Researcher: This site on the ribonuclease VapC mixes greasy helical surfaces with charged side chains, many of them acidic. How does a nanobody cover the first kind without stranding the second away from water?

The target is: MNYLLDTNVISELVAEQPSQKVVEWIDTLTDERIYLSAITIGELKKGIEKLPASQRKELLREWLTEELLIRFAGRILSIDTAVMLTWGQLTATLEQRGRKLPAMNSLIVALALQGGFTLVTRNAADFRDTGVTVLNPWL

The starting nanobody is: EVQLVESGGGLVQPGRSLTLSCAASGFTAFFFAYGWYRQAPGKQRELVAAIVVKKTDYADSVKGRFTISRDNAKNSIYLQMNSLRPEDTALYYCAASYLFGDPPYWGQGTQVTVSS

The two are predicted to dock like this:
């Protein structure tokens, strides 16, 4: 079973007091089972750059480029043509049922569906009825 | 749970070198900051060296002699101890904390003894 982490999972792991449930769950996995998306990298960079100037901001900048990107090299999913074809099919199906996801959510679902990943997120309800298997490690 | 296992301690002569290793287990070990602490008999535990991402910091008594390093691929933290002195004799502990927190995780310690 391979897992695609939503941004809120990574944000939890760098928090000052991360949820022990999340920590214990992810520690049951080996590295090769865990994937990120390019969307998460972008969201993390945005969140870091929005912080006021501080030692924390500079440490998080260095952590992103010198630790996270290196650790997940080869396991950061890109949005390519195949993903976008899956996205088109997904969003058309959902809209025919009267459901519309925010663009970032539908892209994350398309990445998970295309690669056969379980999507890991705090916000499992946001992804109901999309066809993606969802896991909330906070519960 | 996160576990820290120290190794590499032993008996060495003054002026010699020793490398301590700390193996960290668990995926979340990647997200930790690490430190080496030591406790000599009858003394309080003191910080020897710390590493946060790539920033290192050292106690004044070991600057220029000790080097902390980290191998993220192996989830391992090292303390290279050069020019050892009898006052470096202590039980050495590896400690891990969340990136911005106090260390909640400690190893069991490895003994370093420096004597003729």
């Amino acid at each position: 079973m391979n897992y695609l982490l939503d941004t809120n999972v990574i944000s939890e792991l760098v928090a000052e007091q991360p949820s022990q449930k999340v920590v214990e769950w992810i520690d049951t996995l080996t590295d090769e089972r865990i994937y990120l998306s390019a969307i998460t990298i972008g969201e993390l960079k945005k969140g870091i750059e929005k912080l006021p100037a501080s030692q924390r901001k500079e440490l998080l900048r260095e952590w992103l480029t010198e630790e996270l990107l290196i650790r997940f090299a080869g396991r950061i999913l890109s949005i390519d043509t195949a993903v976008m074809l899956t996205w088109g099919q997904l969003t058309a199906t959902l809209e025919q049922r009267g459901r519309k996801l925010p663009a970032m959510n539908s892209l994350i679902v398309a990445l998970a569906l295309q690669g056969g990943f379980t999507l890991v997120t705090r916000n499992a309800a946001d992804f109901r009825d999309t066809g993606v298997t969802v896991l909330n490690p906070w519960l | 749970e996160v576990q820290l296992v120290e190794s590499g301690g032993g008996l060495v002569q003054p002026g010699r070198s020793l490398t301590l290793s700390c193996a960290a287990s668990g995926f979340t070990a990647f997200f930790f900051a690490y430190g080496w602490y030591r406790q000599a008999p009858g003394k309080q535990r003191e910080l020897v060296a710390a590493i946060v991402v790539k920033k290192t910091d050292y106690a004044d008594s070991v600057k220029g002699r000790f080097t902390i390093s980290r191998d993220n691929a192996k989830n391992s933290i090292y303390l290279q101890m050069n020019s050892l002195r009898p006052e470096d004799t202590a039980l050495y502990y590896c400690a891990a904390s969340y990136l911005f927190g106090d260390p909640p995780y400690w190893g069991q310690g490895t003994q370093v003894t420096v004597s003729s």

Modeller: Every structure and effect here comes from computation, and none is confirmed by experiment. Numbering runs sequentially along each chain, without an antibody scheme. Each design is made from and compared with the parent sequence, the best so far.

Researcher: Binder Phe30, in CDR1, rests against target Glu67, Leu68 and Arg71. Describe the change in predicted affinity from Phe30Thr.

Modeller: Predicted affinity holds steady, and the parent sequence stays. Thr30 loses Leu68 but hydrogen-bonds to target Arg71 and, through its backbone, Trp63. These bonds may offset the missing ring.

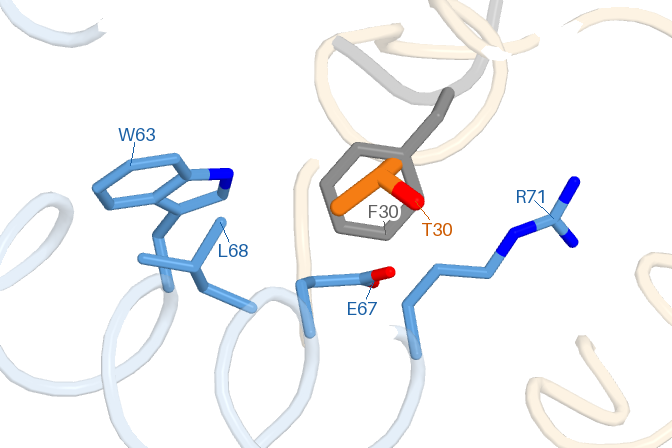
Phe30Thr, with the old side chain gray, the new one orange, and target Trp63, Glu67, Leu68 and Arg71 blue. Here and below, any dashes link polar atoms that lie close in one sampled model; only those that persist from model to model count as bonds in the text.

Researcher: Val53 in CDR2 touches target Glu62, Trp63 and Glu67, while Phe100 in CDR3 covers target Arg56, Leu59 and Leu60. Would Val53Lys + Phe100Lys strengthen binding?

Modeller: No, it is predicted to weaken. No reliable pose emerges, so contacts cannot explain why. Both substitutions put charge where nonpolar groups were packed, which may be costly even near glutamates.

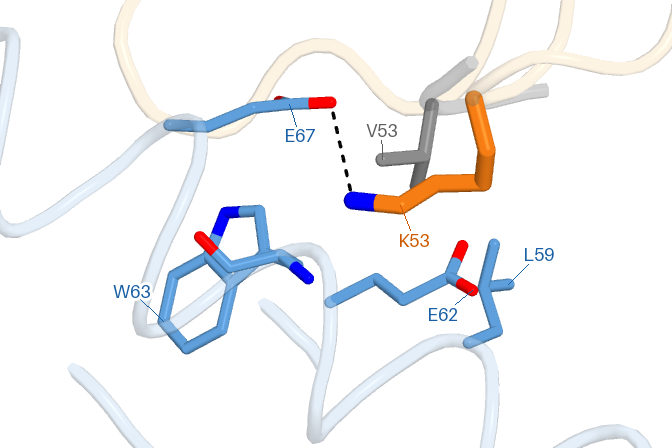
Val53Lys beside target Leu59, Glu62, Trp63 and Glu67.

Researcher: Phe27 in CDR1 lies against target Ile26, Asp31, Ile34 and Phe72. Does Phe27Met + Val53Lys bind less well than the parent sequence?

Modeller: Yes, less well in the prediction, again with an uncertain pose. Lys53 is common to both weaker designs, but neither isolates it.

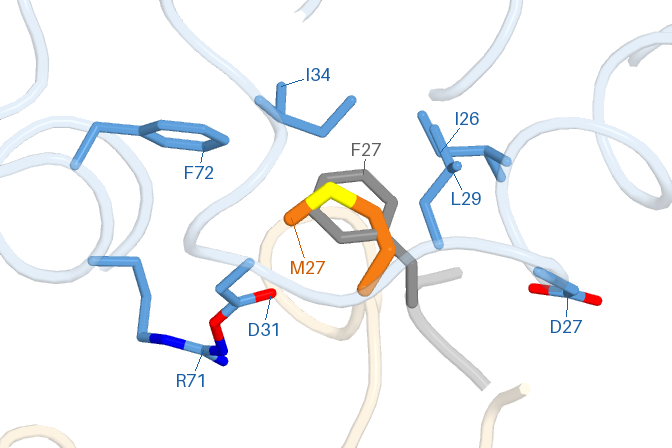
Phe27Met near target Ile26, Asp27, Asp31, Ile34 and Phe72.

Researcher: Binder Phe31 contacts target Leu13, Val14 and Trp63, while Lys55 in CDR2 has no consistent partner. Does Phe31Tyr + Lys55Arg bind more tightly or more loosely?

Modeller: More tightly, as modelled, and it becomes the parent sequence. Tyr31 hydrogen-bonds to target Asp27. Arg55 forms a salt bridge with target Glu62, hydrogen-bonds to Gln55 and touches Glu58 and Leu59. CDR1 also sits differently, with Phe30 now in a hydrophobic pocket of target Leu5, Ile10, Leu13, Ile26 and Phe72. The new bonds and the rearrangement may both help, but neither substitution can take sole credit.

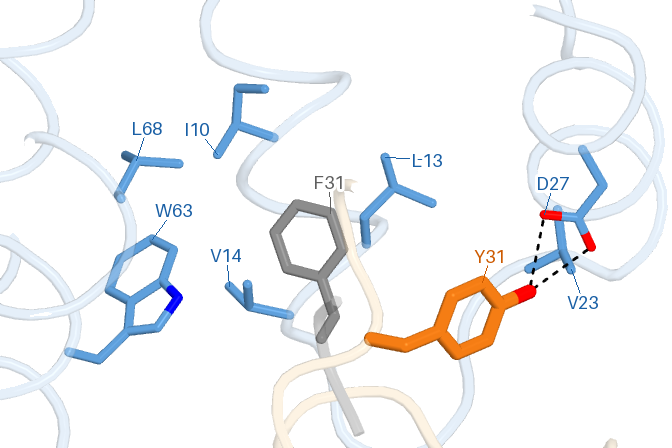
Phe31Tyr with target Leu13, Val14, Val23, Asp27 and Trp63.

Researcher: Binder Phe30 occupies that pocket, and Tyr105 in CDR3 hydrogen-bonds to target Asp27. Claim: Phe30Gly + Tyr105Asp is a better binder. Agree or disagree?

Modeller: Disagree; predicted binding is worse. Gly30 only grazes target Leu13, and Asp105 has no lasting contact. Emptying the pocket probably hurts, as may replacing a hydrogen-bond donor with an acid near target Asp27.

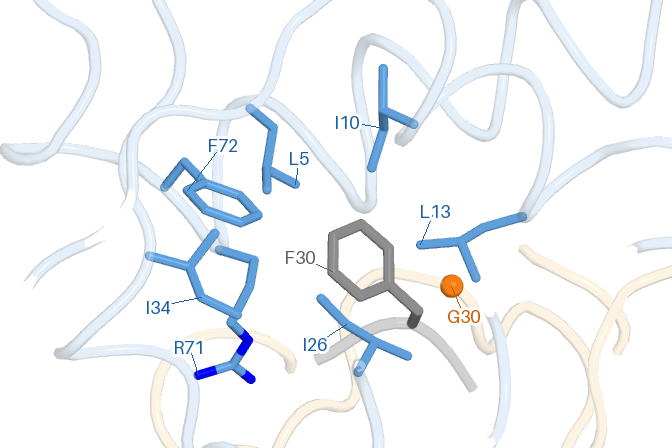
Phe30Gly among target Leu5, Ile10, Leu13, Ile26 and Phe72.

Researcher: Binder Phe32 touches target Trp63, Glu67 and Arg71, and binder Val53 touches target Leu59, Glu62, Trp63 and Glu67. How does Phe32Gln + Val53His change predicted affinity?

Modeller: It falls sharply, leaving no trustworthy pose to interpret. Two more polar side chains may be poor partners for the surface around target Trp63.

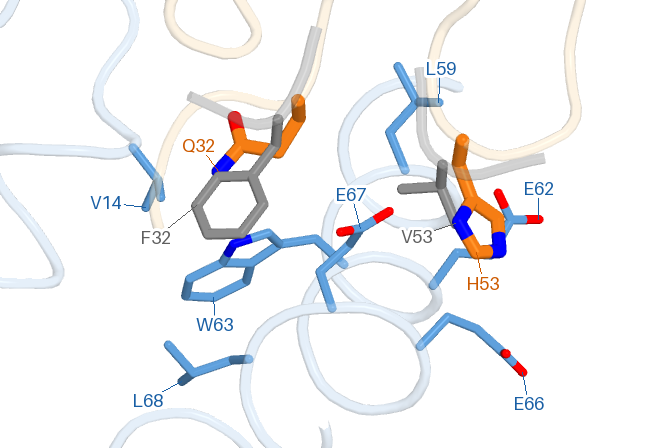
Phe32Gln + Val53His near target Leu59, Glu62, Trp63 and Glu67.

Researcher: Ala29 in CDR1 touches target Phe72, and its backbone bonds to target Asp31 and Arg71. If the binder carried Ala29Phe, would binding get stronger?

Modeller: No, it is expected to stay about the same, so alanine remains. Phe29 keeps Phe72 and the Arg71 bond but loses the Asp31 bond. The larger ring apparently finds no additional partner.

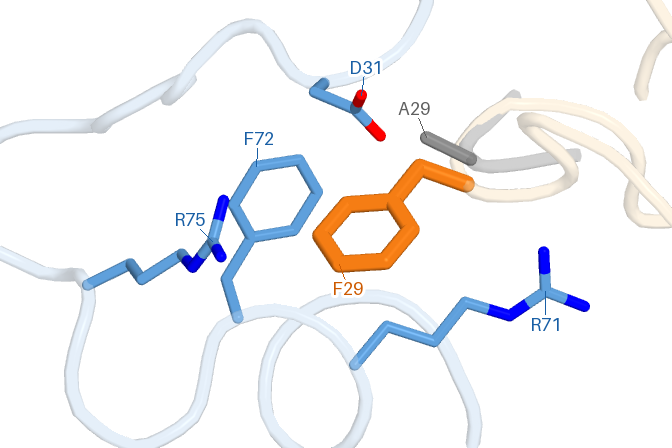
Ala29Phe beside target Asp31, Arg71, Phe72 and Arg75.

Researcher: Binder Tyr31 bonds to target Asp27 and, through its backbone, Arg71. Does Tyr31Leu bind less well?

Modeller: No, about as well by prediction, and the parent sequence is unchanged. Leu31 makes no steady contact, which suggests that the tyrosine's bond to Asp27 adds little overall.

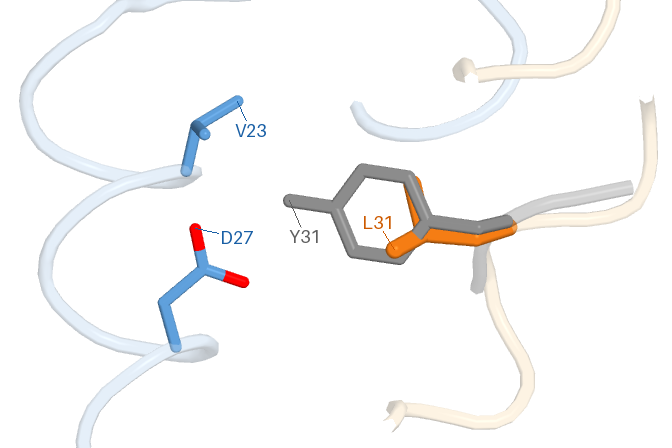
Tyr31Leu with target Val23 and Asp27.

Researcher: Binder Phe100 now lies against target Glu16, Arg56, Leu59 and Leu60. Does Phe100Met bind more tightly or more loosely?

Modeller: More loosely, in the prediction. Met100 retains only Arg56. Methionine is hydrophobic too, so the ring's breadth and rigidity probably matter for reaching both leucines.

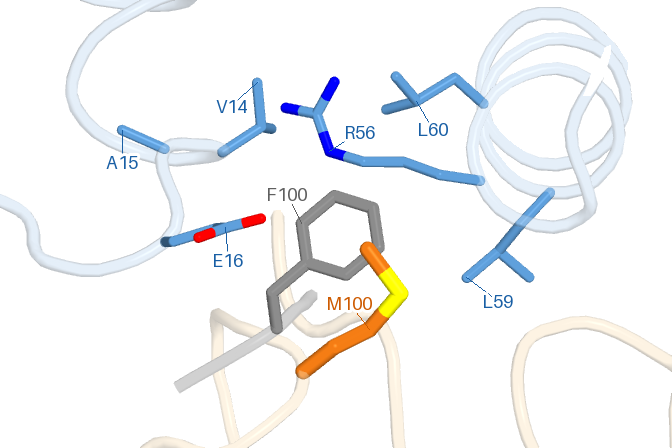
Phe100Met among target Glu16, Arg56, Leu59 and Leu60.

Researcher: Next to Phe100, binder Leu99 contacts target Val14 and Trp63. Claim: Leu99Val + Phe100Val is a better binder. Agree or disagree?

Modeller: Disagree; it is computed to bind worse. Val99 has no regular partner, and Val100 reaches only target Glu16. Valines seem too short to span this patch, though their separate effects are unknown.

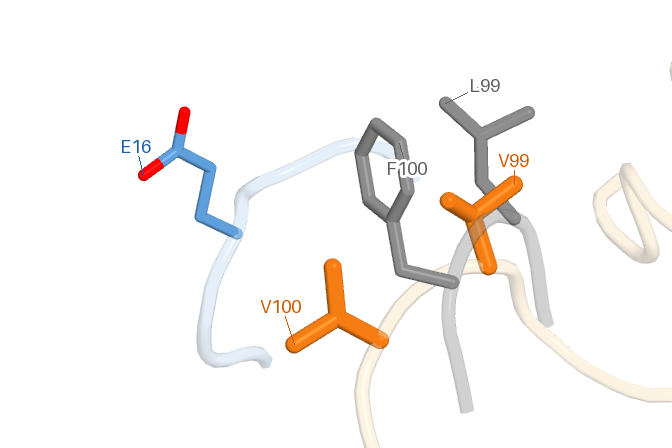
Leu99Val + Phe100Val near target Glu16, with the old binder laid onto the new pose.

Researcher: Binder Tyr31 meets target Asp27 and Arg71, and binder Phe32 meets target Trp63, Glu67 and Arg71. Describe the effect of Tyr31Ala + Phe32Ala.

Modeller: Predicted affinity rises, making this the parent sequence. Ala31 keeps the backbone bond to Arg71, and Ala32 touches Glu67. Binder Phe30 gains target Leu68, and binder Leu99 gains target Leu60. Removing two bulky rings may let those other side chains settle more closely.

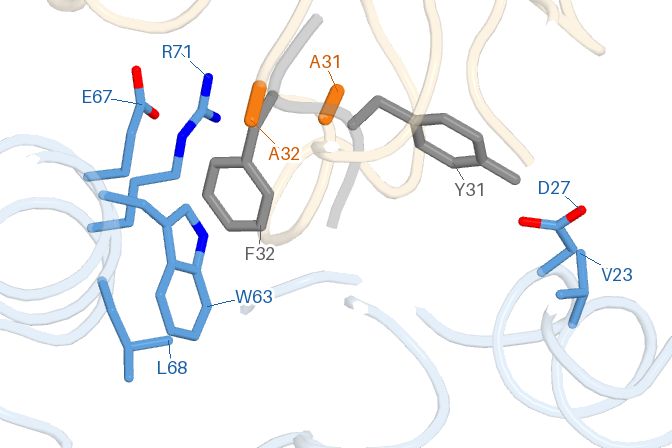
Tyr31Ala + Phe32Ala with target Asp27, Trp63, Glu67 and Arg71.

Researcher: Binder Phe27 now contacts target Ile26, Leu29, Thr30, Asp31 and Ile34, while Phe30 fills its pocket. Would Phe27Val + Phe30Met make binding stronger?

Modeller: No, modelled binding weakens instead. Val27 touches only target Ile26 and Asp27, and Met30 only target Leu13 and Phe72. The smaller side chains probably leave hydrophobic surface uncovered.

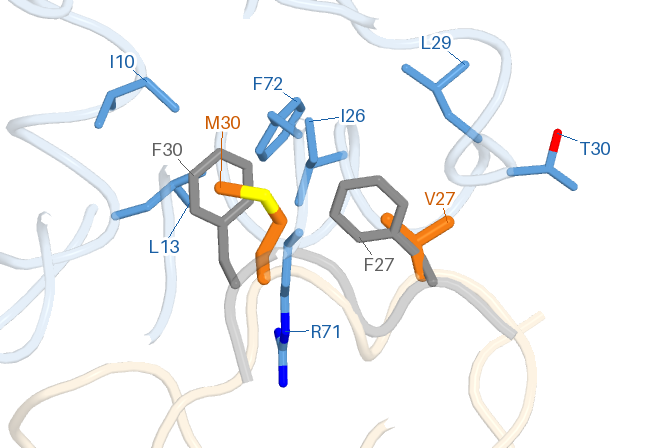
Phe27Val + Phe30Met among target Ile10, Leu13, Ile26, Leu29 and Phe72.

Researcher: Binder Ala31 makes just its backbone bond to target Arg71. Does Ala31Leu bind less well?

Modeller: No, it is predicted to bind better and is carried forward. Leu31 only brushes target Glu67 and Arg71, so its own contacts hardly explain the gain. The effect may be indirect, since backbone hydrogen bonds appear from binder Val2 to target Asp27 and from binder Lys54 to target Glu62. Leucine merely matches tyrosine when Phe32 is present, so its value may depend on that neighbour.

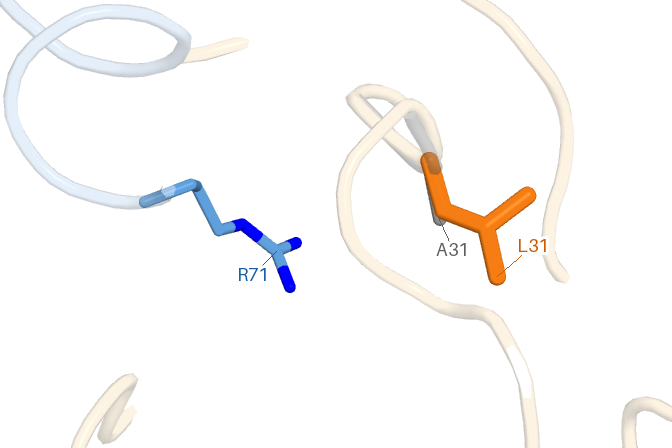
Ala31Leu beside target Arg71.

Researcher: Tyr98 in CDR3 rests on target Leu13 and Val23, and binder Phe100 on target Glu16, Arg56, Leu59 and Leu60. Is binding tighter or looser with Tyr98Arg + Phe100Lys?

Modeller: Looser, as predicted. Arg98 keeps Val23 and bonds to the backbone of Leu13, but Lys100 touches only Glu16. Binder Phe30 also loses target Leu5 and Ile26. The new charges apparently cannot repay the lost packing.

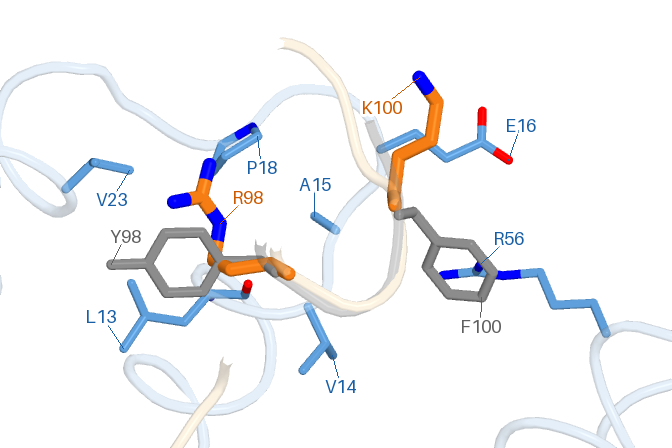
Tyr98Arg + Phe100Lys near target Leu13, Glu16, Val23 and Arg56.

Researcher: Binder Val53 sits against target Glu62, Trp63 and Glu67. Claim: Val53Ile is a better binder. Agree or disagree?

Modeller: Disagree; predicted binding is about equal, so valine stays. Ile53 keeps those partners and adds target Leu59, while binder Lys54 loses its backbone bond to Glu62. The two changes may cancel.

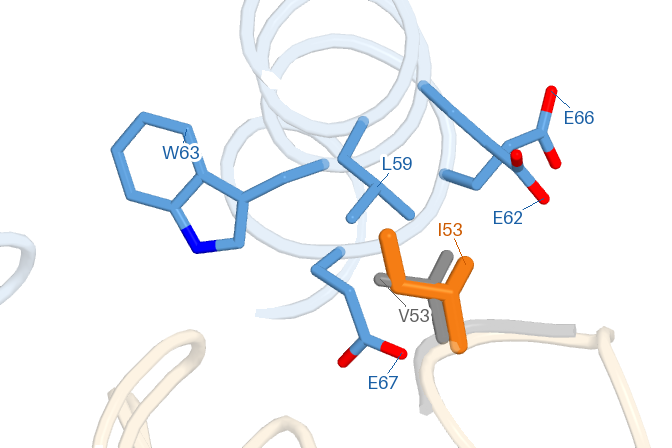
Val53Ile beside target Leu59, Glu62, Trp63 and Glu67.

Researcher: Which design ranks best overall?

Modeller: The one carrying Phe31Leu + Phe32Ala + Lys55Arg, which is predicted to bind far better than the start, with a confidently modelled interface.

Its sequence is: EVQLVESGGGLVQPGRSLTLSCAASGFTAFLAAYGWYRQAPGKQRELVAAIVVKRTDYADSVKGRFTISRDNAKNSIYLQMNSLRPEDTALYYCAASYLFGDPPYWGQGTQVTVSS

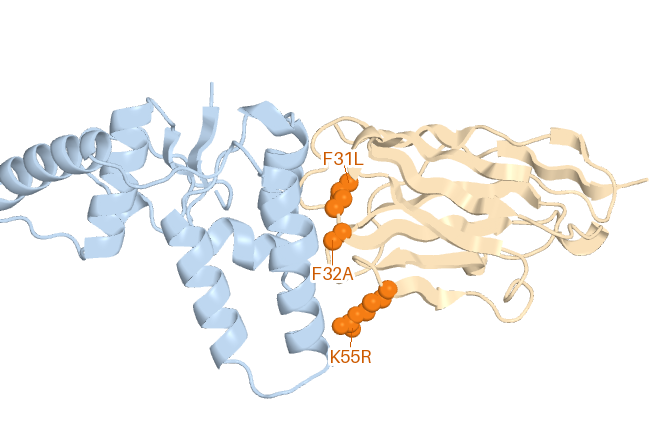
The final complex, with the target pale blue, the binder pale orange and side chains that differ from the start as orange spheres.

Researcher: What does this target want from a binder?

Modeller: The predictions favor aromatic rings on its hydrophobic patches: binder Phe30 in the pocket around target Ile10, Leu13 and Phe72, binder Phe27 against target Ile26 and Ile34, and binder Phe100 over target Leu59 and Leu60. Only Phe100 has its value shown by a single substitution. Binder Tyr98 and Leu99 extend the packing, and valine or isoleucine suits position 53. At the acidic edge, binder Lys54 and Arg55 pair with target Glu66 and Glu62.

Bulk is not favored everywhere, since leucine at binder position 31 with alanine at 32 outranks a pair of rings. The predictions argue against shrinking the main hydrophobic anchors, and against putting charged or polar groups at binder positions 53 and 100, even with target glutamates close by.